# Shaping a nanobody against FtsE

FtsE, here from Pseudomonadota, is the ATP-binding subunit of the FtsEX complex that takes part in bacterial cell division. The site addressed here is made mostly of helices and loops, and it mixes hydrophobic patches with charged side chains and accessible backbone.

Target sequence: MIQFKNVSLKYGTHAALKGVNFQLPRGSFTLLEGHSGAGKSSILRLLATFEQPSSGDILLGKSSIARLNRRERAHYRRSVGYTGMDVQLLQNSTCFDNVALPLRVVGLSESDIQSRVKAALARVGLSHTDRMLPSELSGGQQLRLQIARAVVNRPALVLADEPTAQLDDESAARVVGLLEEFNQAGVTVIVATHEAHRFNRITHRLKLGEGAVLPAPADLTHGGERETGVQTFSKDFLNKAYGA

Starting nanobody: QVQLQESGGGLVQPGGSLRLSCAASGFTLRTYSMSWVRQAPGEGREWVSFIIAFDGATYYADSVKGRFTIARDNVKNTLYLLMDSLKSDDTAVYYCARQWGYWGPWKDDDREAVWGQGTQVTVSS

This is the structural model for those sequences.
């Protein structure tokens, strides 16, 4: 359960979020919709702990992430996969090294790093790119590289900020398909997008305007037919994404 | 120094109950996904239960679902396994494990997991 309890976020006199309240179940696939500046990226940044709320609280289950100290926030971020402007690809490092970086931060052996990175690259369709630089990839391939890096730590939560922007239809469909597969394995997925029509297997929508949650359309429900709380993982998914 | 120390094992009758404890030191338990894993004599390790970092959602192997409960005490920095309706098939050494990954149970390819020494559970009449 993800819960925002009366969350505000201010930058001086500018209010990016104005007393936001909502809850999302574990294993949901949620779209954050709205115009540029509506608060979508601010919600993702708060969930990734790149920002702290000015007031209110953010809970994962019974645990507050708004009250984590600096060391705890750094550790929490290892459990979250994020793609967006706040975490860019390292242009002077290979595709392999970009995906390996989160694993080196947590101190895995080089043998385990090699196995997990190759599996993650294969999962996103980037086998044989490991010695290439990100500049040698198309925009769609660079986004899939960001997804591989975001998921290599086996996160429980995946946050994607405009993951289909600037992509042609085929590339966008591949990215959407990857996010849907992680969600089908029980991972909670939240996407900020203005291209909601590209996403067909969502469970929730939050519509935002001027830093507030707008009334949801009556046909959006938490109670889609998919259950949360997966007891076992798909073996194919885990083997391709997290190990040999 | 990072350490996990299990306790609470013992001999019980079928249908009995036990509470296992896993005291964690050198790290904050809630910041990791944690598993209970058991090993019966002559068998490989079998995943029993896991709890997700921060969120605290719990998951169980089919063989123990409805009988076992995993719990986390963040104040005492201690993980528990509450075992009810014990069967002879539950006889094993029980380990707690600090997982490297955050989503999903412990897997045998997780060589970076931190283990306790284990506690023996014996279910016999």

All structures are models, and whether binding rises or falls with an edit is a computed prediction that no measurement has checked. Residues are numbered sequentially along each chain, without an antibody numbering scheme.

At the start, the binder's CDR1 lies against target E72 and H75, CDR2 reaches target R26 and L60, and CDR3 runs along the target loop containing R154. Each variant makes one edit to the current lead, the best design up to that point.

## CDR2 and the middle of CDR3

The first edit, A57G, removes a methyl group in CDR2 that rests against target R26. Computed binding goes up, and the variant becomes the current lead. The glycine only grazes R26, so added contact does not explain the gain. Glycine may let the loop adopt an easier backbone conformation, or leave the arginine more room.

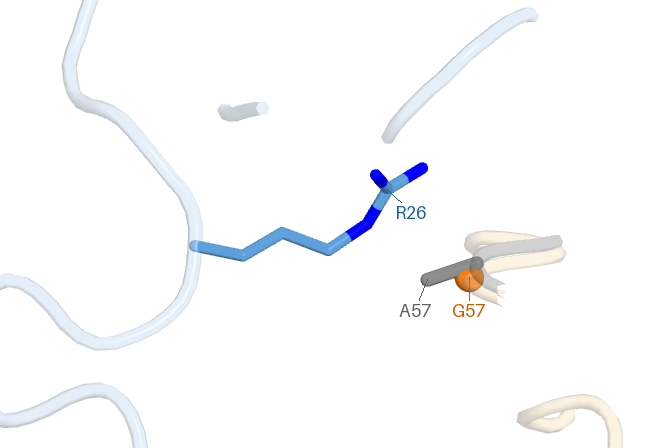
A57G beside target R26, with the old side chain in gray, the new residue in orange and the target in blue. Throughout, dashed lines are the polar contacts of just the one model drawn; the text counts only contacts that most of the models share.

In CDR3, Y102N replaces a tyrosine that lies against target R78 and S79 and forms a backbone-to-backbone hydrogen bond with target R154. Computed binding goes down sharply, so the tyrosine stays. Asparagine touches S79 and hydrogen-bonds to the backbone of R78, but loses the R78 packing and the bond to R154. A small amide probably cannot cover the surface that the ring does.

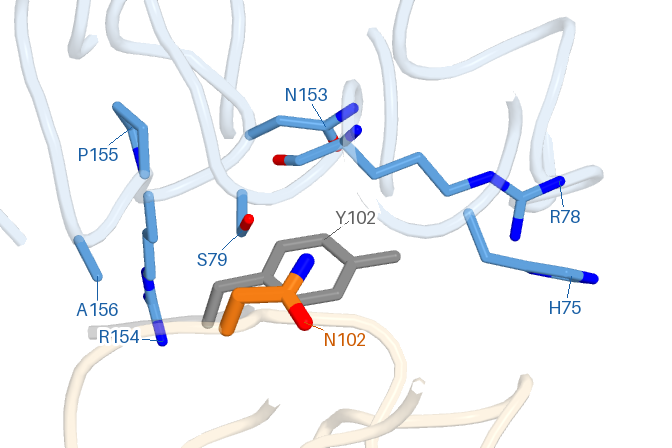
Y102N with target R78, S79 and R154.

I52L moves the branch point of a CDR2 side chain that only brushes target A156. With this edit computed binding goes up, and L52 joins G57 in the current lead. Leucine makes light contact with target R26 and A156. So small a difference in contacts explains little, though leucine's shape may fit the space more comfortably.

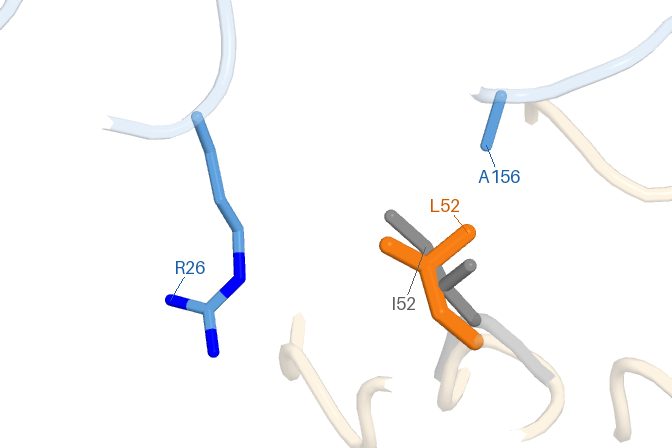
I52L near target R26 and A156.

G104F adds an aromatic ring to CDR3 where glycine has only glancing contact with target F233 and L238. Computed binding goes down, and the glycine is retained. Phenylalanine packs against target F233, F237, L238 and A241, but the neighbouring binder residue P105 loses its hold on F233 and L238. The ring seems to gain its contacts at the expense of a better existing arrangement.

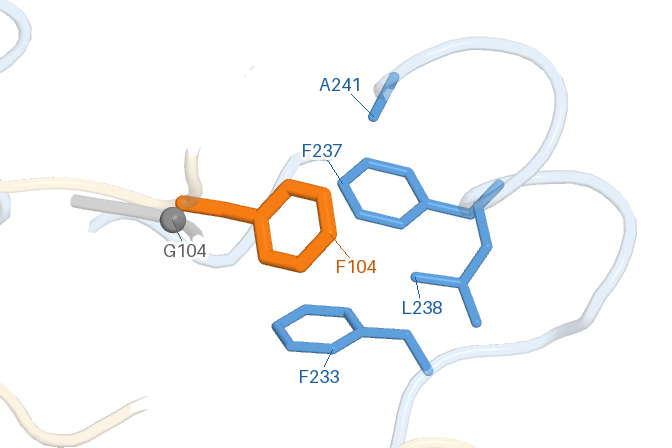
G104F among target F233, F237, L238 and A241.

## The CDR2 salt bridge and the CDR3 aromatics

Binder D55 forms a salt bridge with target R26 and sits against both that arginine and target L60. D55F exchanges it for a large nonpolar ring. Computed binding goes far down, and the edit is dropped. The variant cannot be placed reliably on the target, so its contacts are unknown. Lost charge pairing and added bulk are both plausible causes.

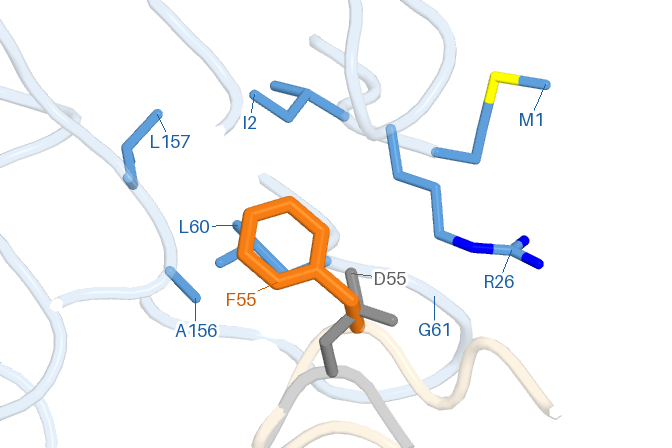
D55F with target M1, R26, L60 and G61.

Y102H puts a smaller, more polar ring in place of the tyrosine, which in the current lead contacts target R78, S79 and N153 and pairs with the backbone of target R154. This variant's computed binding goes down, leaving the current lead in place. Histidine preserves all of these but the N153 packing. The loss is milder than with asparagine, suggesting that a ring does part of the tyrosine's job.

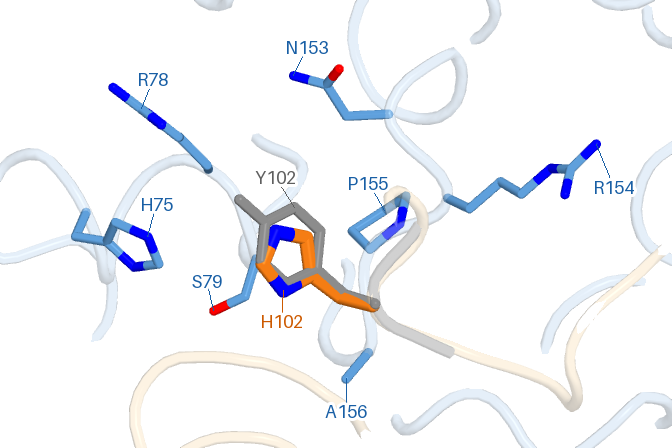
Y102H with target R78, S79, N153 and R154.

Y102E swaps the same tyrosine, with its packing against target R78, S79 and N153, for a flexible acid. Computed binding goes down steeply, and Y102 again remains. Glutamate keeps the S79 contact and the backbone bond to target R154, yet forms no salt bridge with either nearby arginine. Taken together, the substitutions here suggest that the backbone bond is not enough and that broad aromatic packing matters.

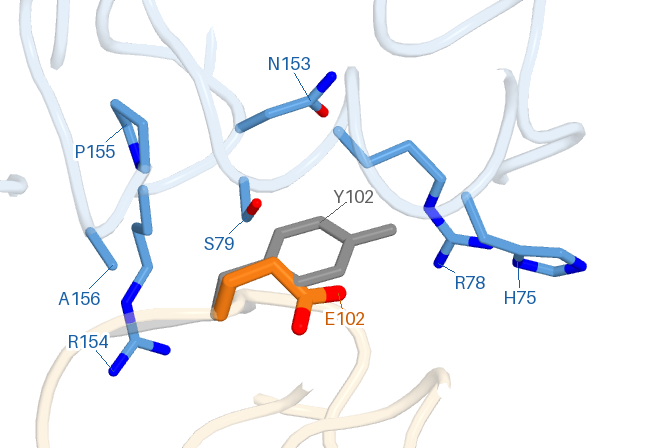
Y102E with target R78, S79, N153 and R154.

Back in CDR2, D55N keeps roughly the shape of the aspartate that pairs with target R26 and touches target L60, but removes its charge. Computed binding goes down by a wide margin, and the edit is set aside. No dependable model of the complex emerges. Because the size scarcely changes, the missing negative charge is the likeliest cause.

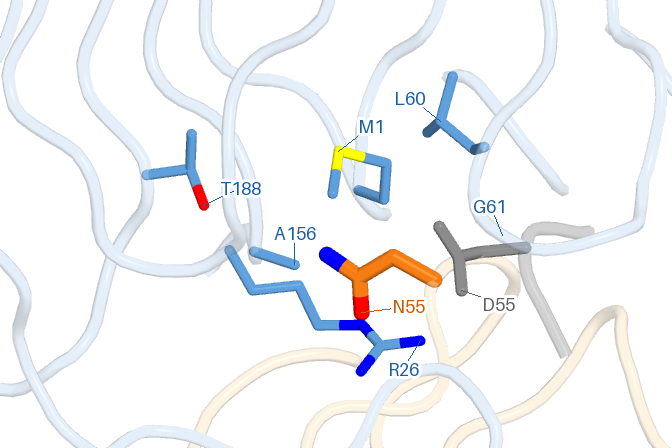
D55N with target M1, R26, L60 and G61.

W103Q replaces a CDR3 tryptophan that spreads over target A156, G186, V187, F233 and Y242 and hydrogen-bonds to the backbone of target A185 and R154. Computed binding goes down, so the current lead keeps W103. Glutamine holds the R154 backbone bond and still meets A156, G186 and V187, but loses F233, Y242 and the A185 bond. Binder Y59 and P105 also come away from F233, which suggests that the large indole helps organize the surrounding packing.

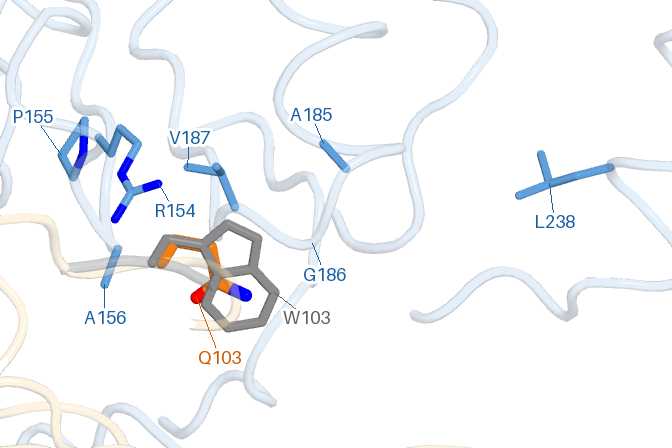
W103Q with target R154, A156, A185, G186 and V187.

## The flanks of CDR3 and the surface around target R26

R111E reverses the charge of a CDR3 arginine that forms a salt bridge with target D112 in the starting model, but only skims D112 and target R116 in the current lead. Computed binding goes down heavily, and the edit is not carried forward. Glutamate finds no lasting contact with the target, and binder P105 loses target L238. Repulsion from the acidic D112 is a reasonable explanation.

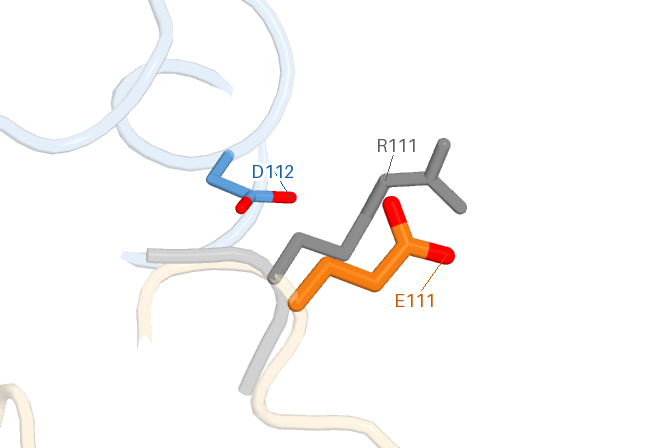
R111E near target D112.

L52Y introduces a bulky phenol where the CDR2 leucine lightly touches target R26 and A156. For this variant computed binding goes far down, and leucine stays. The modelling yields no trustworthy binding arrangement. One possibility is that the position has little spare room despite its sparse contact with the target.

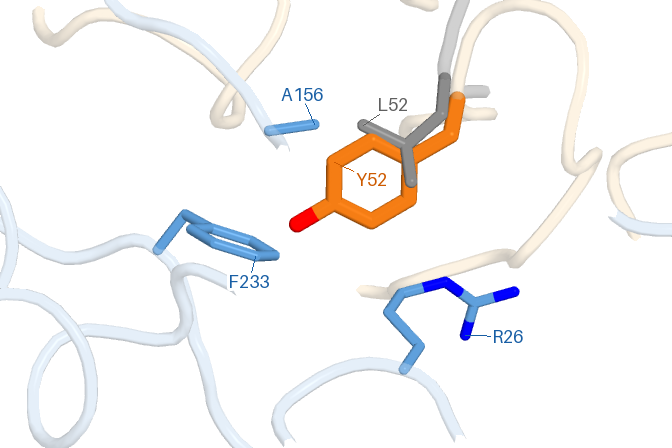
L52Y with target R26, A156 and F233.

L52F replaces the same leucine, beside target R26 and A156, with a ring that lacks the hydroxyl. Computed binding again goes down sharply, and the current lead is unchanged. Here too the binder's placement is uncertain. Since both aromatics fare poorly, ring size or shape is a more likely problem than the hydroxyl's polarity.

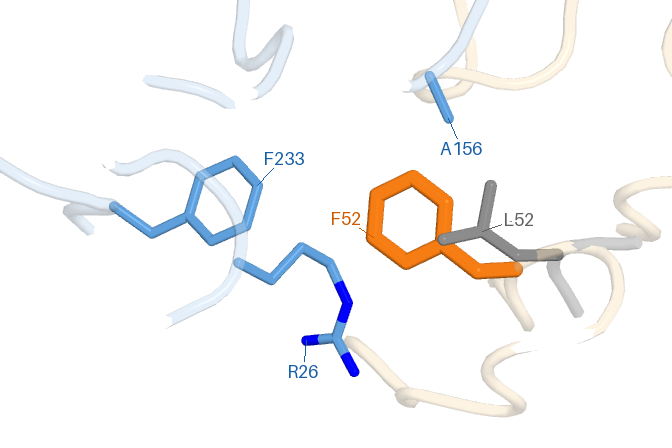
L52F with target R26, A156 and F233.

Binder W100 in CDR3 rests on target L103, L108, R116, N153 and R154, and W100E turns it into a smaller, negatively charged residue. Computed binding goes down a long way, so the edit is discarded. There is no reliable structure from which to read contacts. Despite the nearby arginines, holding a carboxylate against a partly hydrophobic patch may be costly.

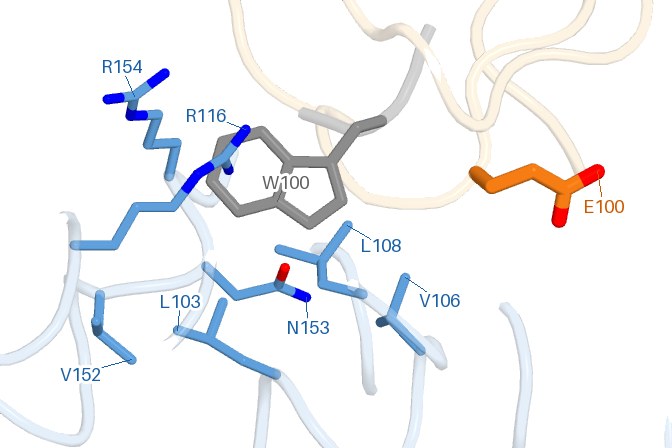
W100E with target L103, L108, R116, N153 and R154.

D55E keeps the charge of the CDR2 aspartate that meets target R26 and L60, while lengthening it by one methylene. Computed binding goes down greatly, and D55 is kept. Glutamate retains the salt bridge and the packing, and even adds a hydrogen bond to the backbone of target M1, so the contacts do not account for the loss. The longer chain may have to strain to make them.

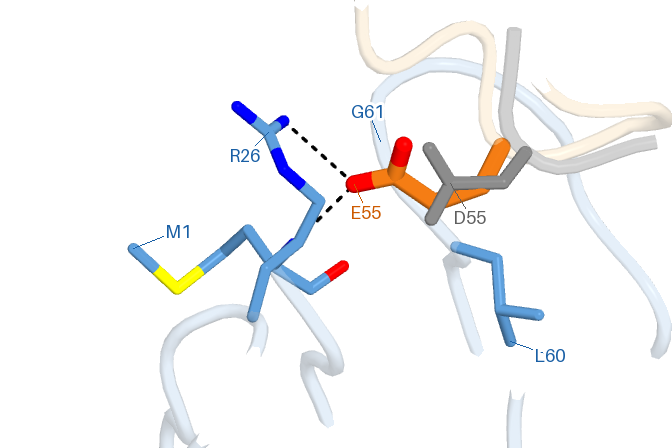
D55E with target M1, R26, L60 and G61.

W100Q places a neutral amide where the tryptophan contacts target L103, L108, R116, N153 and R154. Computed binding holds about level, and the current lead keeps W100. Glutamine packs against target V106 and L108 and hydrogen-bonds to R116 and N153, which may offset the lost ring. Its similarity in size to glutamate points to charge as the trouble with W100E.

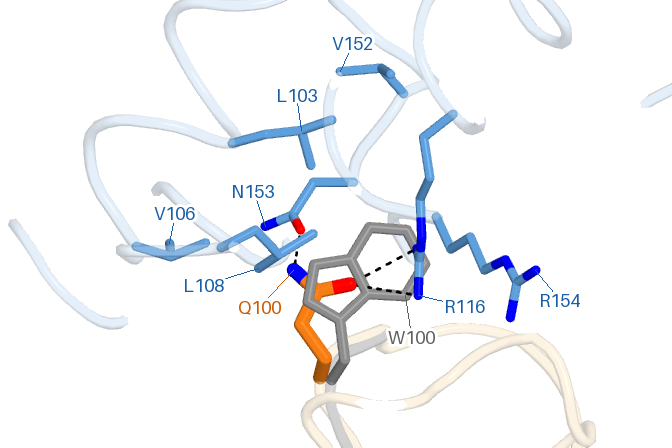
W100Q with target V106, L108, R116 and N153.

R111P substitutes a compact, rigid proline for the arginine that sits loosely by target D112 and R116. Computed binding goes up, making this variant the current lead. Proline settles against target L108, D112 and R116, while binder W100 and W103 gain backbone hydrogen bonds to target R154. Binder E112 loses its L108 contact but is also no longer close to the like charge of target D112. Closer packing, a stiffer loop and less repulsion could each contribute.

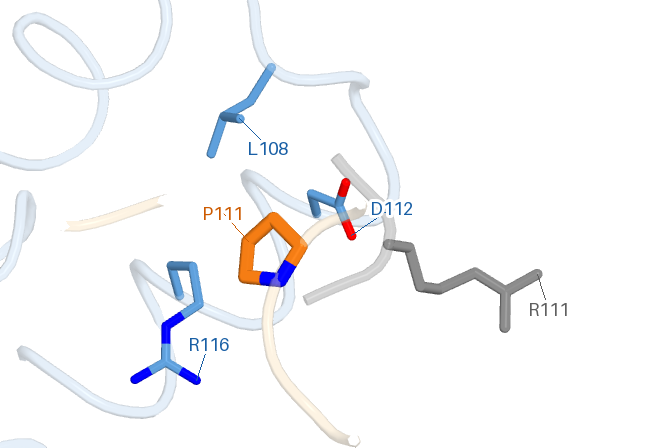
R111P with target L108, D112 and R116.

## The interface as a whole

The best design overall carries I52L, A57G and R111P. Its computed binding is far above that of the start, and its interface is predicted with confidence.

Final nanobody: QVQLQESGGGLVQPGGSLRLSCAASGFTLRTYSMSWVRQAPGEGREWVSFILAFDGGTYYADSVKGRFTIARDNVKNTLYLLMDSLKSDDTAVYYCARQWGYWGPWKDDDPEAVWGQGTQVTVSS

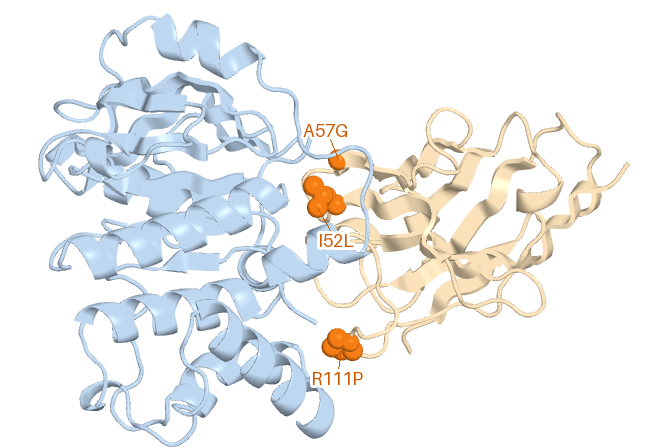
The whole final complex, with the target in pale blue, the binder in pale orange and the side chains that differ from the start as orange spheres.

The predictions favor a binder whose CDR3 pairs with the backbone of target R154 and lays large aromatics beside it: Y102 against target R78 and S79, and W103 across target A156, G186, V187 and F233. In CDR2 they favor aspartate at position 55 opposite target R26, where both charge and short length appear to matter.

Around these anchors, the models prefer leucine at binder position 52, glycine at 57 and 104, and proline at 111, while position 100 accepts tryptophan or neutral glutamine. They disfavor aromatic rings at 52, 55 and 104, smaller side chains at 102 and 103, and glutamate at 55, 100, 102 or 111, even with a target arginine nearby.